Researcher: The target is Ldg3p from Candida: MKFFTAAATALLFSAQALAGITQYTLSIEADDERVNGKGITFKHEGAGINYAFVSDSSAKFSYDDESKHLFYPINSQISYNLGTEGDIVQFSVTTPSSVEIGDDGALKFEGSDELFAAVSINDPYHYSDKDFAIIVKGKNHAIPIKLVAKKA

The starting minibinder is: GSPSPAEEARIRRVLYRSAPAFRRRFPNFRSMSDDELVNYLYQLVRSEFKQMGIPVTAEGAERYFREVQ

Predicted starting complex, target first:
């Protein structure tokens, strides 16, 4: 039985207002109008696993500029951390990847601003049959994108 | 709603059985004791099932963690 991924909810903990934690939405810069100006959300793909997807609006993420981690807090114990599974960008309970956000909001994922939006990536719940997932490796028909973080 | 104490106990038994596979999938949890990990997984199940709009049951937890293996 497949579980539906609920749209990312704005479950904002007051702890994100503590010093060193800034909240951001993410927007896409791309030449392709299907994704340019769109936001980033995540969808359920397994136990504690959510793949990142293009969406009309962005979830609100938390950033710790000391650790360089971008994450989505659920409660005091659980956060979904930005990272990858293979080439697929995810917000999951796994080890976070390093993310840098420049003064202009330009986002670098493990030192690179080069990301891609793609369909048909064979994700477990098959959301990518219709929706663009975010991946770190250029493949045929993948759309080159950059992410811009905007203070929320 | 919250599961009854009896259902919570059944869920936690599923989680104790699932903990080794979860720890293999997510090495960042290897330092947790079984009790700490099961408490974490219980909160994860409650949170994710609530978001999905499904009842928090042992049967559901069993299917949920089948995907990890």
């Amino acid at each position: 039985m497949k579980f539906f991924t609920a749209a990312a909810t704005a479950l904002l903990f007051s702890a994100q207002a503590l010093a060193g934690i800034t909240q951001y939405t993410l927007s896409i810069e791309a030449d392709d109008e299907r994704v340019n100006g769109k936001g980033i959300t995540f969808k359920h793909e397994g136990a504690g696993i959510n793949y990142a997807f293009v969406s009309d609006s962005s979830a609100k993420f938390s950033y710790d500029d000391e650790s360089k981690h971008l994450f989505y807090p659920i409660n005091s114990q659980i956060s979904y951390n930005l990272g990858t599974e293979g080439d697929i960008v995810q917000f999951s309970v796994t080890t976070p990847s390093s993310v840098e956000i420049g003064d202009d909001g330009a986002l670098k994922f493990e030192g690179s601003d080069e990301l891609f939006a793609a369909v048909s990536i064979n994700d477990p719940y098959h959301y990518s049959d219709k929706d663009f997932a975010i991946i770190v490796k250029g493949k045929n028909h993948a759309i080159p994108i950059k992410l811009v973080a905007k203070k929320a | 709603g919250s599961p009854s104490p009896a259902e919570e106990a059944r869920i936690r038994r599923v989680l104790y059985r699932s903990a080794p596979a979860f720890r293999r999938r997510f090495p960042n949890f290897r330092s947790m004791s079984d009790d700490e990990l099961v408490n974490y997984l219980y909160q994860l199940v409650r949170s994710e099932f609530k978001q999905m709009g499904i009842p928090v049951t042992a049967e559901g937890a069993e299917r949920y963690f089948r995907e990890v293996q």

Modeller: All structures and changes in binding discussed here are computed, not measured.

Researcher: The first trial is F49L/G60A, in the binder's second and third helices, where neither residue keeps steady contact with the target. Does it improve binding?

Modeller: No, it's predicted to be roughly neutral, so the start remains the running best. The new residues make no lasting contact either. Binder E67 gains a hydrogen bond to target H44 while binder E48 loses its bond to the target's G48 backbone, which may be an even trade.

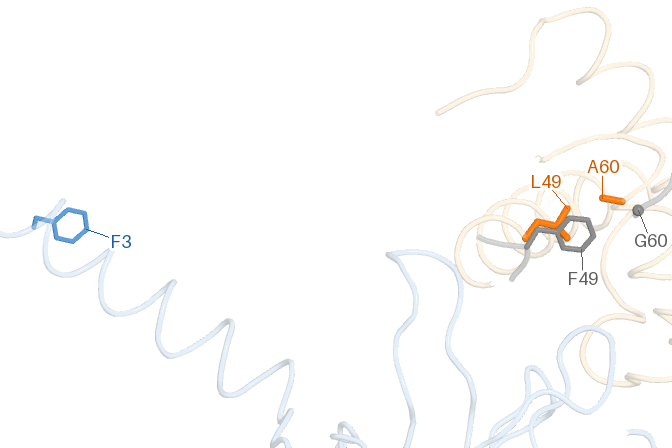
F49L/G60A with target F3, showing old side chains in gray, new ones in orange and target residues in blue. Here and below, any dashes link polar atoms that lie close in one sampled model; the description keeps to bonds found in a majority of the models.

Researcher: I'm thinking about Y40I/L44K in helix 2. Both original residues rest against target I78, and binder L44 also meets target G48. Worth it?

Modeller: Probably not; binding is predicted to fall sharply, and no reliable pose emerges. A charge beside nonpolar target I78 could be costly, as could losing the aromatic ring.

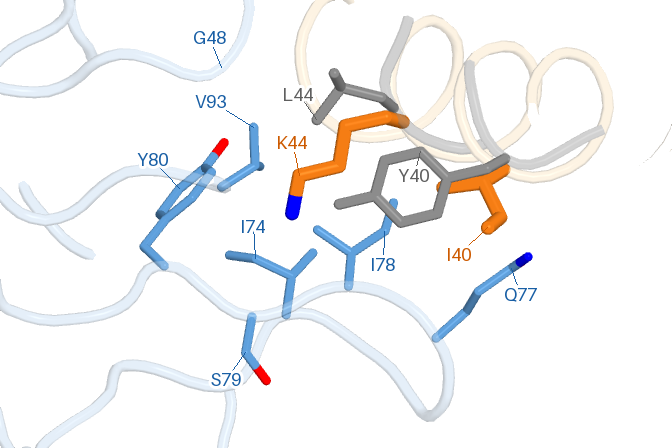
Y40I/L44K laid onto the earlier pose, with target G48, I78 and Y80 among the residues drawn.

Researcher: In helix 1, binder F22 grazes target A47 and V93, and binder R25 forms a salt bridge with target E85. True or false: F22Y/R25L makes a weaker binder.

Modeller: True, it's predicted to be far weaker, with no dependable placement. Leucine cannot form that salt bridge, and tyrosine's hydroxyl may fit poorly among nonpolar neighbours.

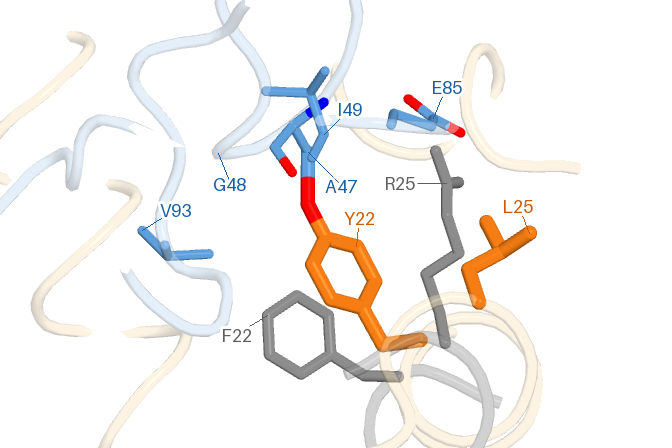
F22Y/R25L with target A47, G48, I49, E85 and V93.

Researcher: Predict the outcome of R25K/E48R on complex formation. Binder R25 pairs with target E85, while binder E48, in helix 2, lies against target Y80 and hydrogen-bonds to it and the target's G48 backbone.

Modeller: Complex formation is predicted to be strongly disfavoured. The pose is too uncertain to assign contacts. Lysine keeps the charge but has less reach, and arginine cannot accept hydrogen bonds as glutamate does; either could matter.

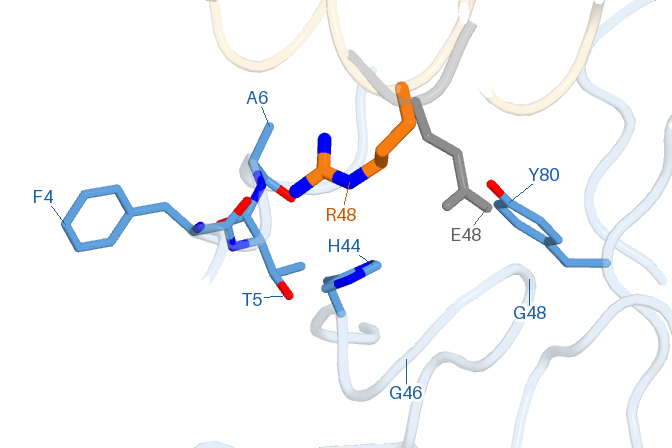
E48R laid onto the earlier pose, with target residues including H44, G48 and Y80.

Researcher: Does R25W/L44I improve binding? It replaces the binder's partner for target E85 and its leucine against target G48 and I78.

Modeller: No, predicted binding is much worse, and the binder finds no convincing position. Tryptophan adds bulk and removes the charge, while isoleucine branches near the backbone and may pack differently in the helix.

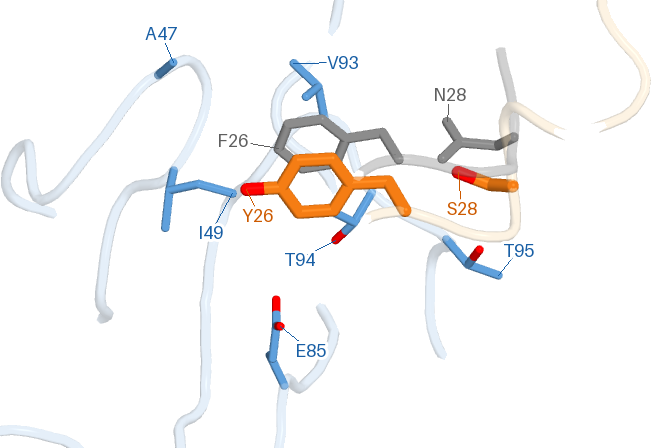
F26Y/N28S, the next edit for discussion, with target I49, V93 and T94.

Researcher: That pair sits in the loop after helix 1. Binder F26 covers target I49, V93 and T94, and binder N28 touches T94 and hydrogen-bonds to the V93 backbone. Is F26Y/N28S worth it?

Modeller: Probably not; a large loss is predicted, again without a trustworthy pose. Serine may be too short for the backbone bond, and tyrosine adds polarity to a largely nonpolar contact. As with R25W/L44I, the two effects can't be separated.

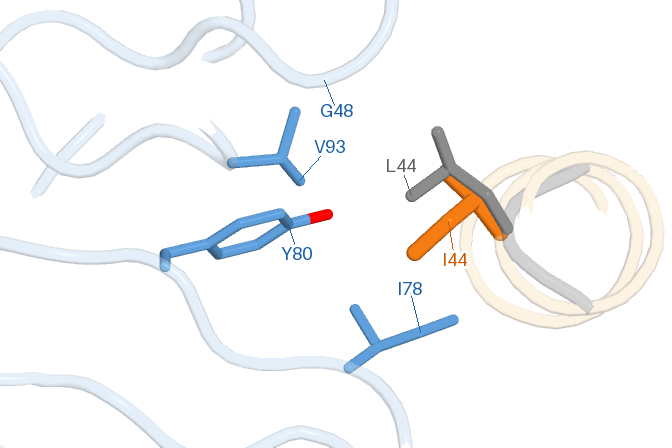
L44I laid onto the earlier pose, with target G48, I78, Y80 and V93.

Researcher: Binder F22 only brushes target A47 and V93, and binder R63, in helix 3, has no lasting target contact. True or false: F22L/R63K weakens binding.

Modeller: True, and by a wide margin in the prediction, which yields no reliable pose. The target contacts don't explain it. Perhaps the phenylalanine supports the binder's own fold, since both variants that replace it fare badly.

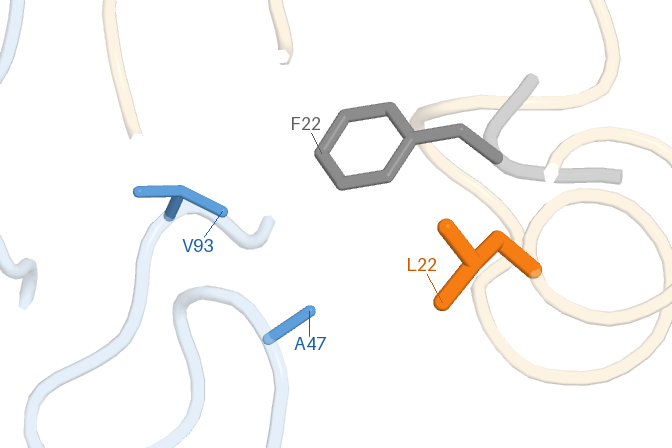
F22L with target A47 and V93.

Researcher: What does Y40F/Q51A do to complex formation? In helix 2, binder Y40 leans on target I78, and binder Q51 just reaches target I74 and Y80.

Modeller: It's predicted to disfavour it. Binder F40 touches target Q77, I78 and V93, binder A51 has no steady contact, and binder E67 stops packing against target Y125. The loss of the hydroxyl or the glutamine may outweigh the ring's broader contact.

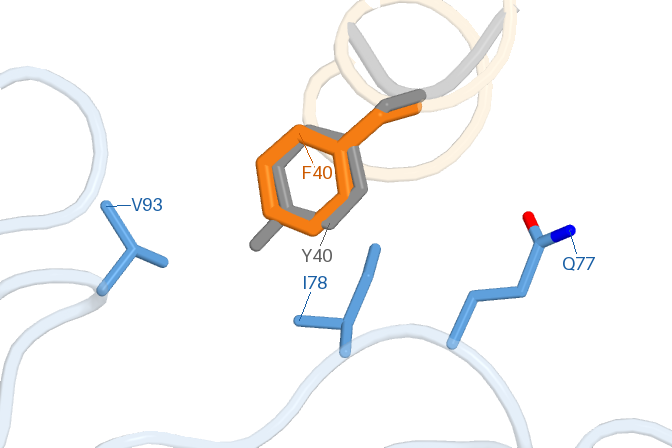
Y40F with target Q77, I78 and V93.

Researcher: Does F26W/Y40M improve binding? Binder F26 sits on target I49, V93 and T94, and binder Y40 on target I78.

Modeller: No, it's predicted to make binding far worse, leaving the pose unresolved. Tryptophan may be too large for that patch, and flexible methionine may be a poor substitute for a flat ring.

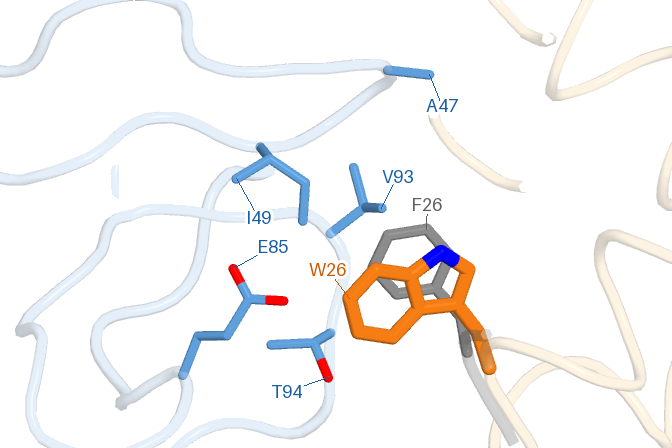
F26W laid onto the earlier pose, with target A47, I49, E85, V93 and T94.

Researcher: I'm thinking about F26Y/Y40M, which replaces the same two binder rings at the same contacts. Worth it?

Modeller: Probably not; binding is predicted to fall. Binder Y26 keeps target I49 and T94 but loses V93, and binder M40 still meets target I78. Only position 26 differs from the previous variant, so tyrosine is better tolerated than tryptophan here, plausibly because it is closer in size to phenylalanine.

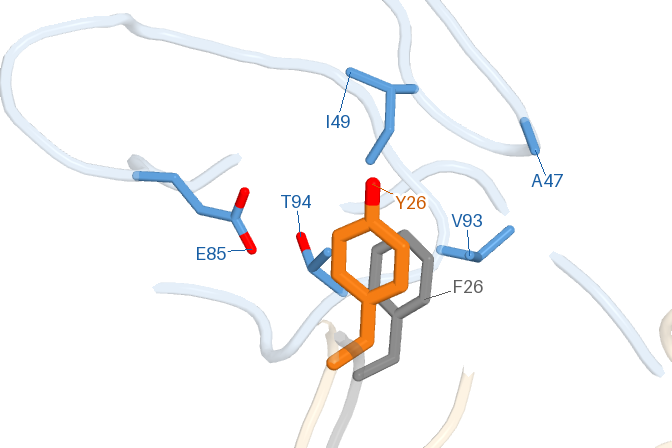
F26Y with target A47, I49, E85, V93 and T94.

Researcher: In helix 2, binder E48 hydrogen-bonds to target G48 and Y80, and binder M52 lies against target H44. True or false: E48D/M52R makes a weaker binder.

Modeller: False, it's predicted to bind more strongly and becomes the running best. Binder D48 hydrogen-bonds to target H44 in place of its old partners, and binder R52 packs against that histidine, though binder F26 loses target V93. A shorter acid and a long polar side chain may suit the histidine's surroundings, but neither edit earns the credit alone.

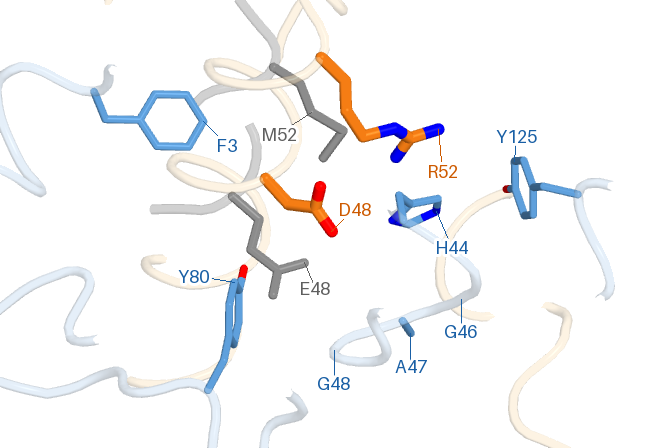
E48D/M52R with target residues including H44, G48 and Y80.

Researcher: With E48D/M52R carried forward, predict the outcome of N28T/R52Y. Binder N28 holds the target's V93 backbone and touches T94, and binder R52 rests on target H44.

Modeller: Complex formation is predicted to be heavily disfavoured. Binder T28 hydrogen-bonds to target T95 instead. Binder Y52 keeps target H44 and bonds to target N50, and binder D48 gains a bond to target Y80. These new hydrogen bonds may not make up for the asparagine's fit or the arginine's charge.

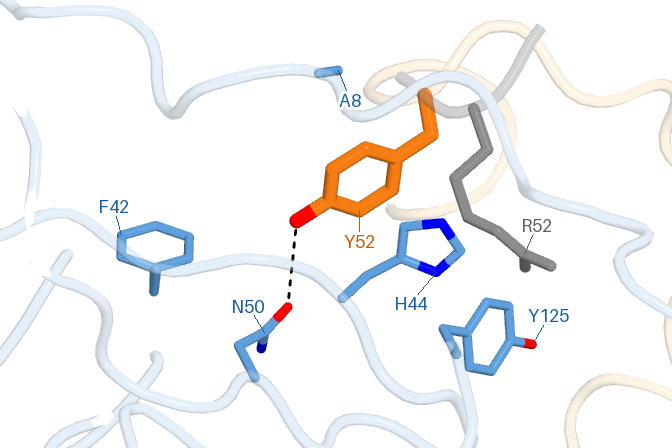
R52Y with target A8, F42, H44, N50 and Y125.

Researcher: Does N28L/L44R improve binding? Binder N28 contacts target V93 and T94, and binder L44 contacts target G48 and I78.

Modeller: No, predicted binding is far worse, with no credible arrangement of the pair. Leucine's side chain cannot hydrogen-bond, and arginine, like lysine earlier, brings charge to a contact that probably prefers a nonpolar partner.

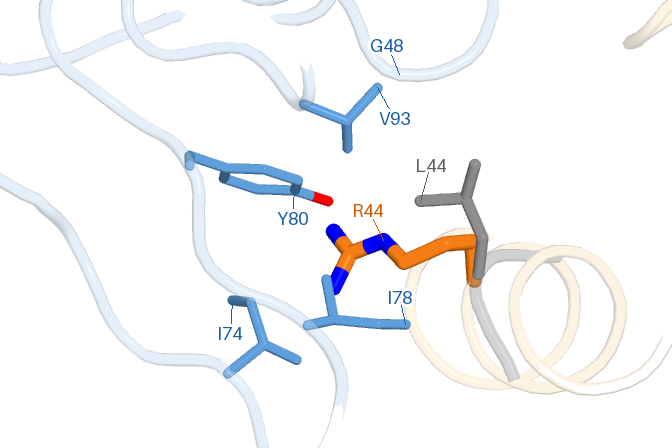
L44R laid onto the earlier pose, with target G48, I74, I78, Y80 and V93.

Researcher: How about R30A/K50E? Neither binder R30, in the loop, nor binder K50, in helix 2, steadily touches the target. Worth it?

Modeller: Not for binding; no real change is expected, and the running best stays. The new residues also lack steady contacts, which probably explains the tolerance. Binder F26 regains target V93 without an evident benefit.

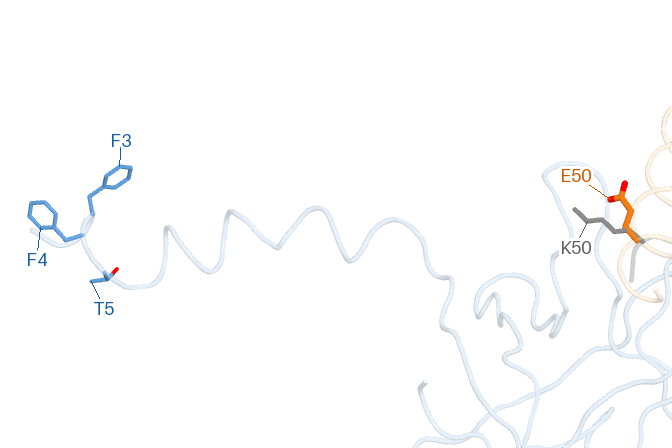
K50E with target F3, F4 and T5.

Researcher: Binder K50 has no regular target partner, and binder R52 lies on target H44. True or false: K50W/R52L weakens binding.

Modeller: True, it's predicted to weaken. Binder W50 finds no partner, while binder L52 touches target F4 and H44. Binder F26 regains target V93, and binder D48 bonds to target Y80. Those additions don't explain a loss, though giving up the arginine may contribute.

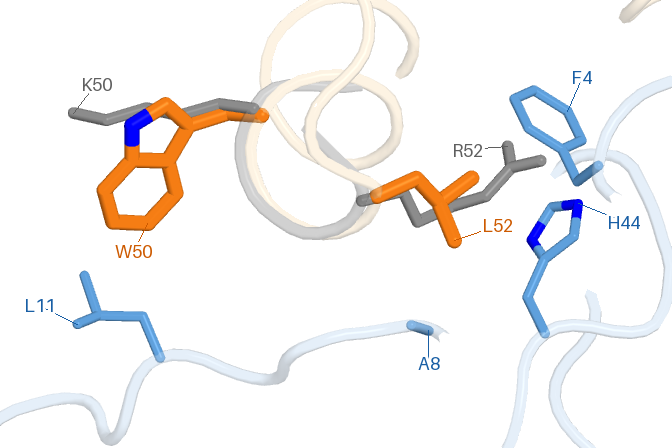
K50W/R52L with the old binder laid onto the new pose, showing target F4, A8, L11 and H44.

Researcher: Predict how F29I/V68L affects complex formation. Binder F29, in the loop, presses on target V93, and binder V68, in helix 3, scarcely reaches target A47.

Modeller: It's predicted to be favoured, and this becomes the running best. Binder I29 has no steady target contact, but binder L68 settles against target A47. Binder F26 regains target V93, binder L44 shifts from target G48 to Y80, and binder S47 meets target I74. Leucine's longer reach may help, as may a repacked loop; the trial doesn't separate them.

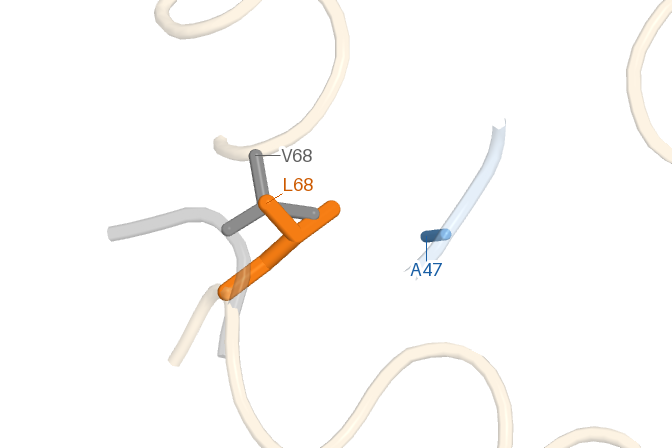
V68L with target A47.

Researcher: With F29I/V68L also carried forward, does N28Q/K50E improve binding? Binder N28 bonds to the target's V93 backbone and rests on T94, while binder K50 has no steady contact.

Modeller: No, binding is predicted to be much worse. Binder Q28 keeps the backbone bond but loses the packing against target T94, and binder E50 has no partner. The longer amide is the likelier cause, since K50E was part of a neutral pair, though on an earlier design.

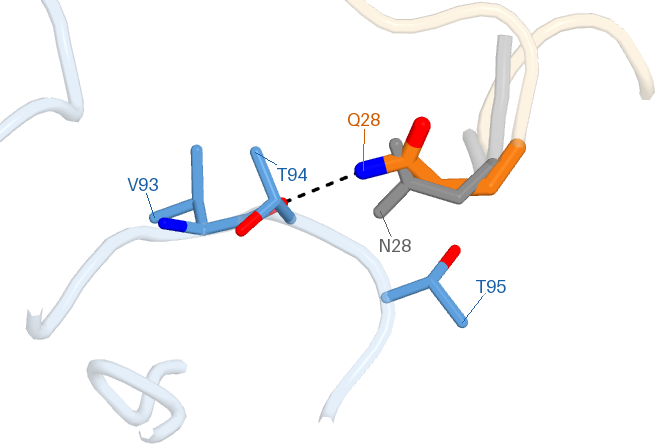
N28Q with target V93, T94 and T95.

Researcher: I'm thinking about S33P/K50E, in the binder's loop and helix 2. Neither original residue holds a target contact. Worth it?

Modeller: Probably not; a drop in binding is predicted. Neither replacement engages the target, and binder D48 gains a hydrogen bond to target H44, so the contacts offer no explanation. Proline might constrain the loop, or the charge reversal might cost something in this design.

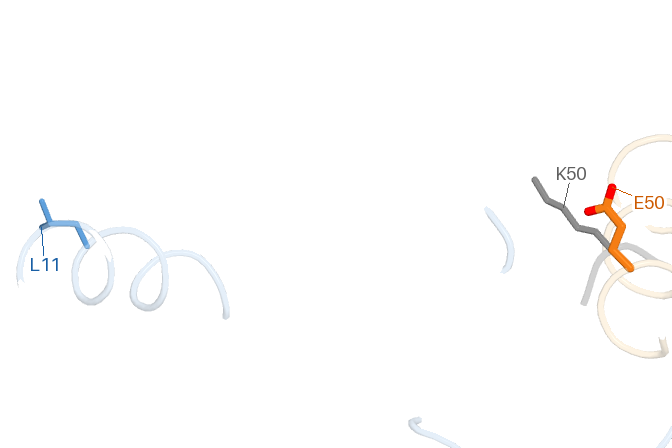
K50E with target L11.

Researcher: Which design is the best overall?

Modeller: The one carrying F29I/E48D/M52R/V68L, which has a confidently modelled interface and is predicted to bind far better than the start: GSPSPAEEARIRRVLYRSAPAFRRRFPNIRSMSDDELVNYLYQLVRSDFKQRGIPVTAEGAERYFRELQ

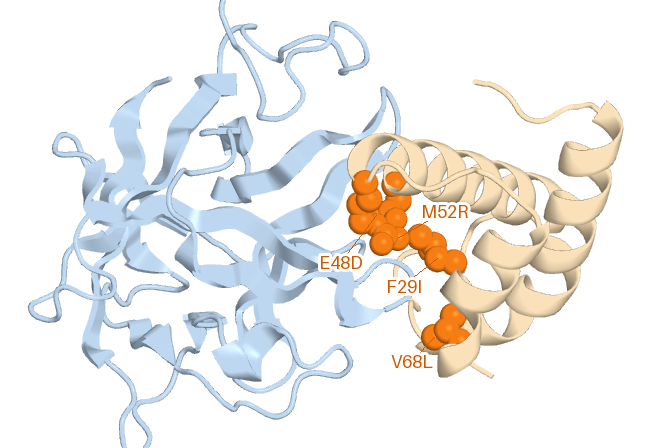
The whole final complex, with the target in pale blue, the binder in pale orange and side chains that differ from the start as orange spheres.

Researcher: What does this target want from a binder?

Modeller: Around helix 1 and the loop, the predictions favour keeping binder R25 for its salt bridge to target E85, binder F26 as a plain aromatic ring over target I49, V93 and T94, and binder N28 as a short amide that both bonds to the V93 backbone and packs against T94. Binder F22 seems worth keeping despite its light contact.

Along helix 2, they favour tyrosine at 40 and nonpolar leucine at 44 against target I78, with a short acid at 48 and arginine at 52 taken together. In the final model, binder D48 hydrogen-bonds to target Y80, binder R52 lies on target H44, and the binder's polar S47 and Q51 bond to target N75 and Y72, respectively. In helix 3, the aromatic and nonpolar side chains of binder Y64, F65 and L68 gather around target A47, and Y64 also bonds to the target's G48 backbone.

The predictions disfavour variants with positive charge at binder position 44, a larger ring at 26, or replacements for R25, N28, Y40 or R52, even when new contacts appear. Because the edits come in pairs, these preferences for individual positions remain inferences.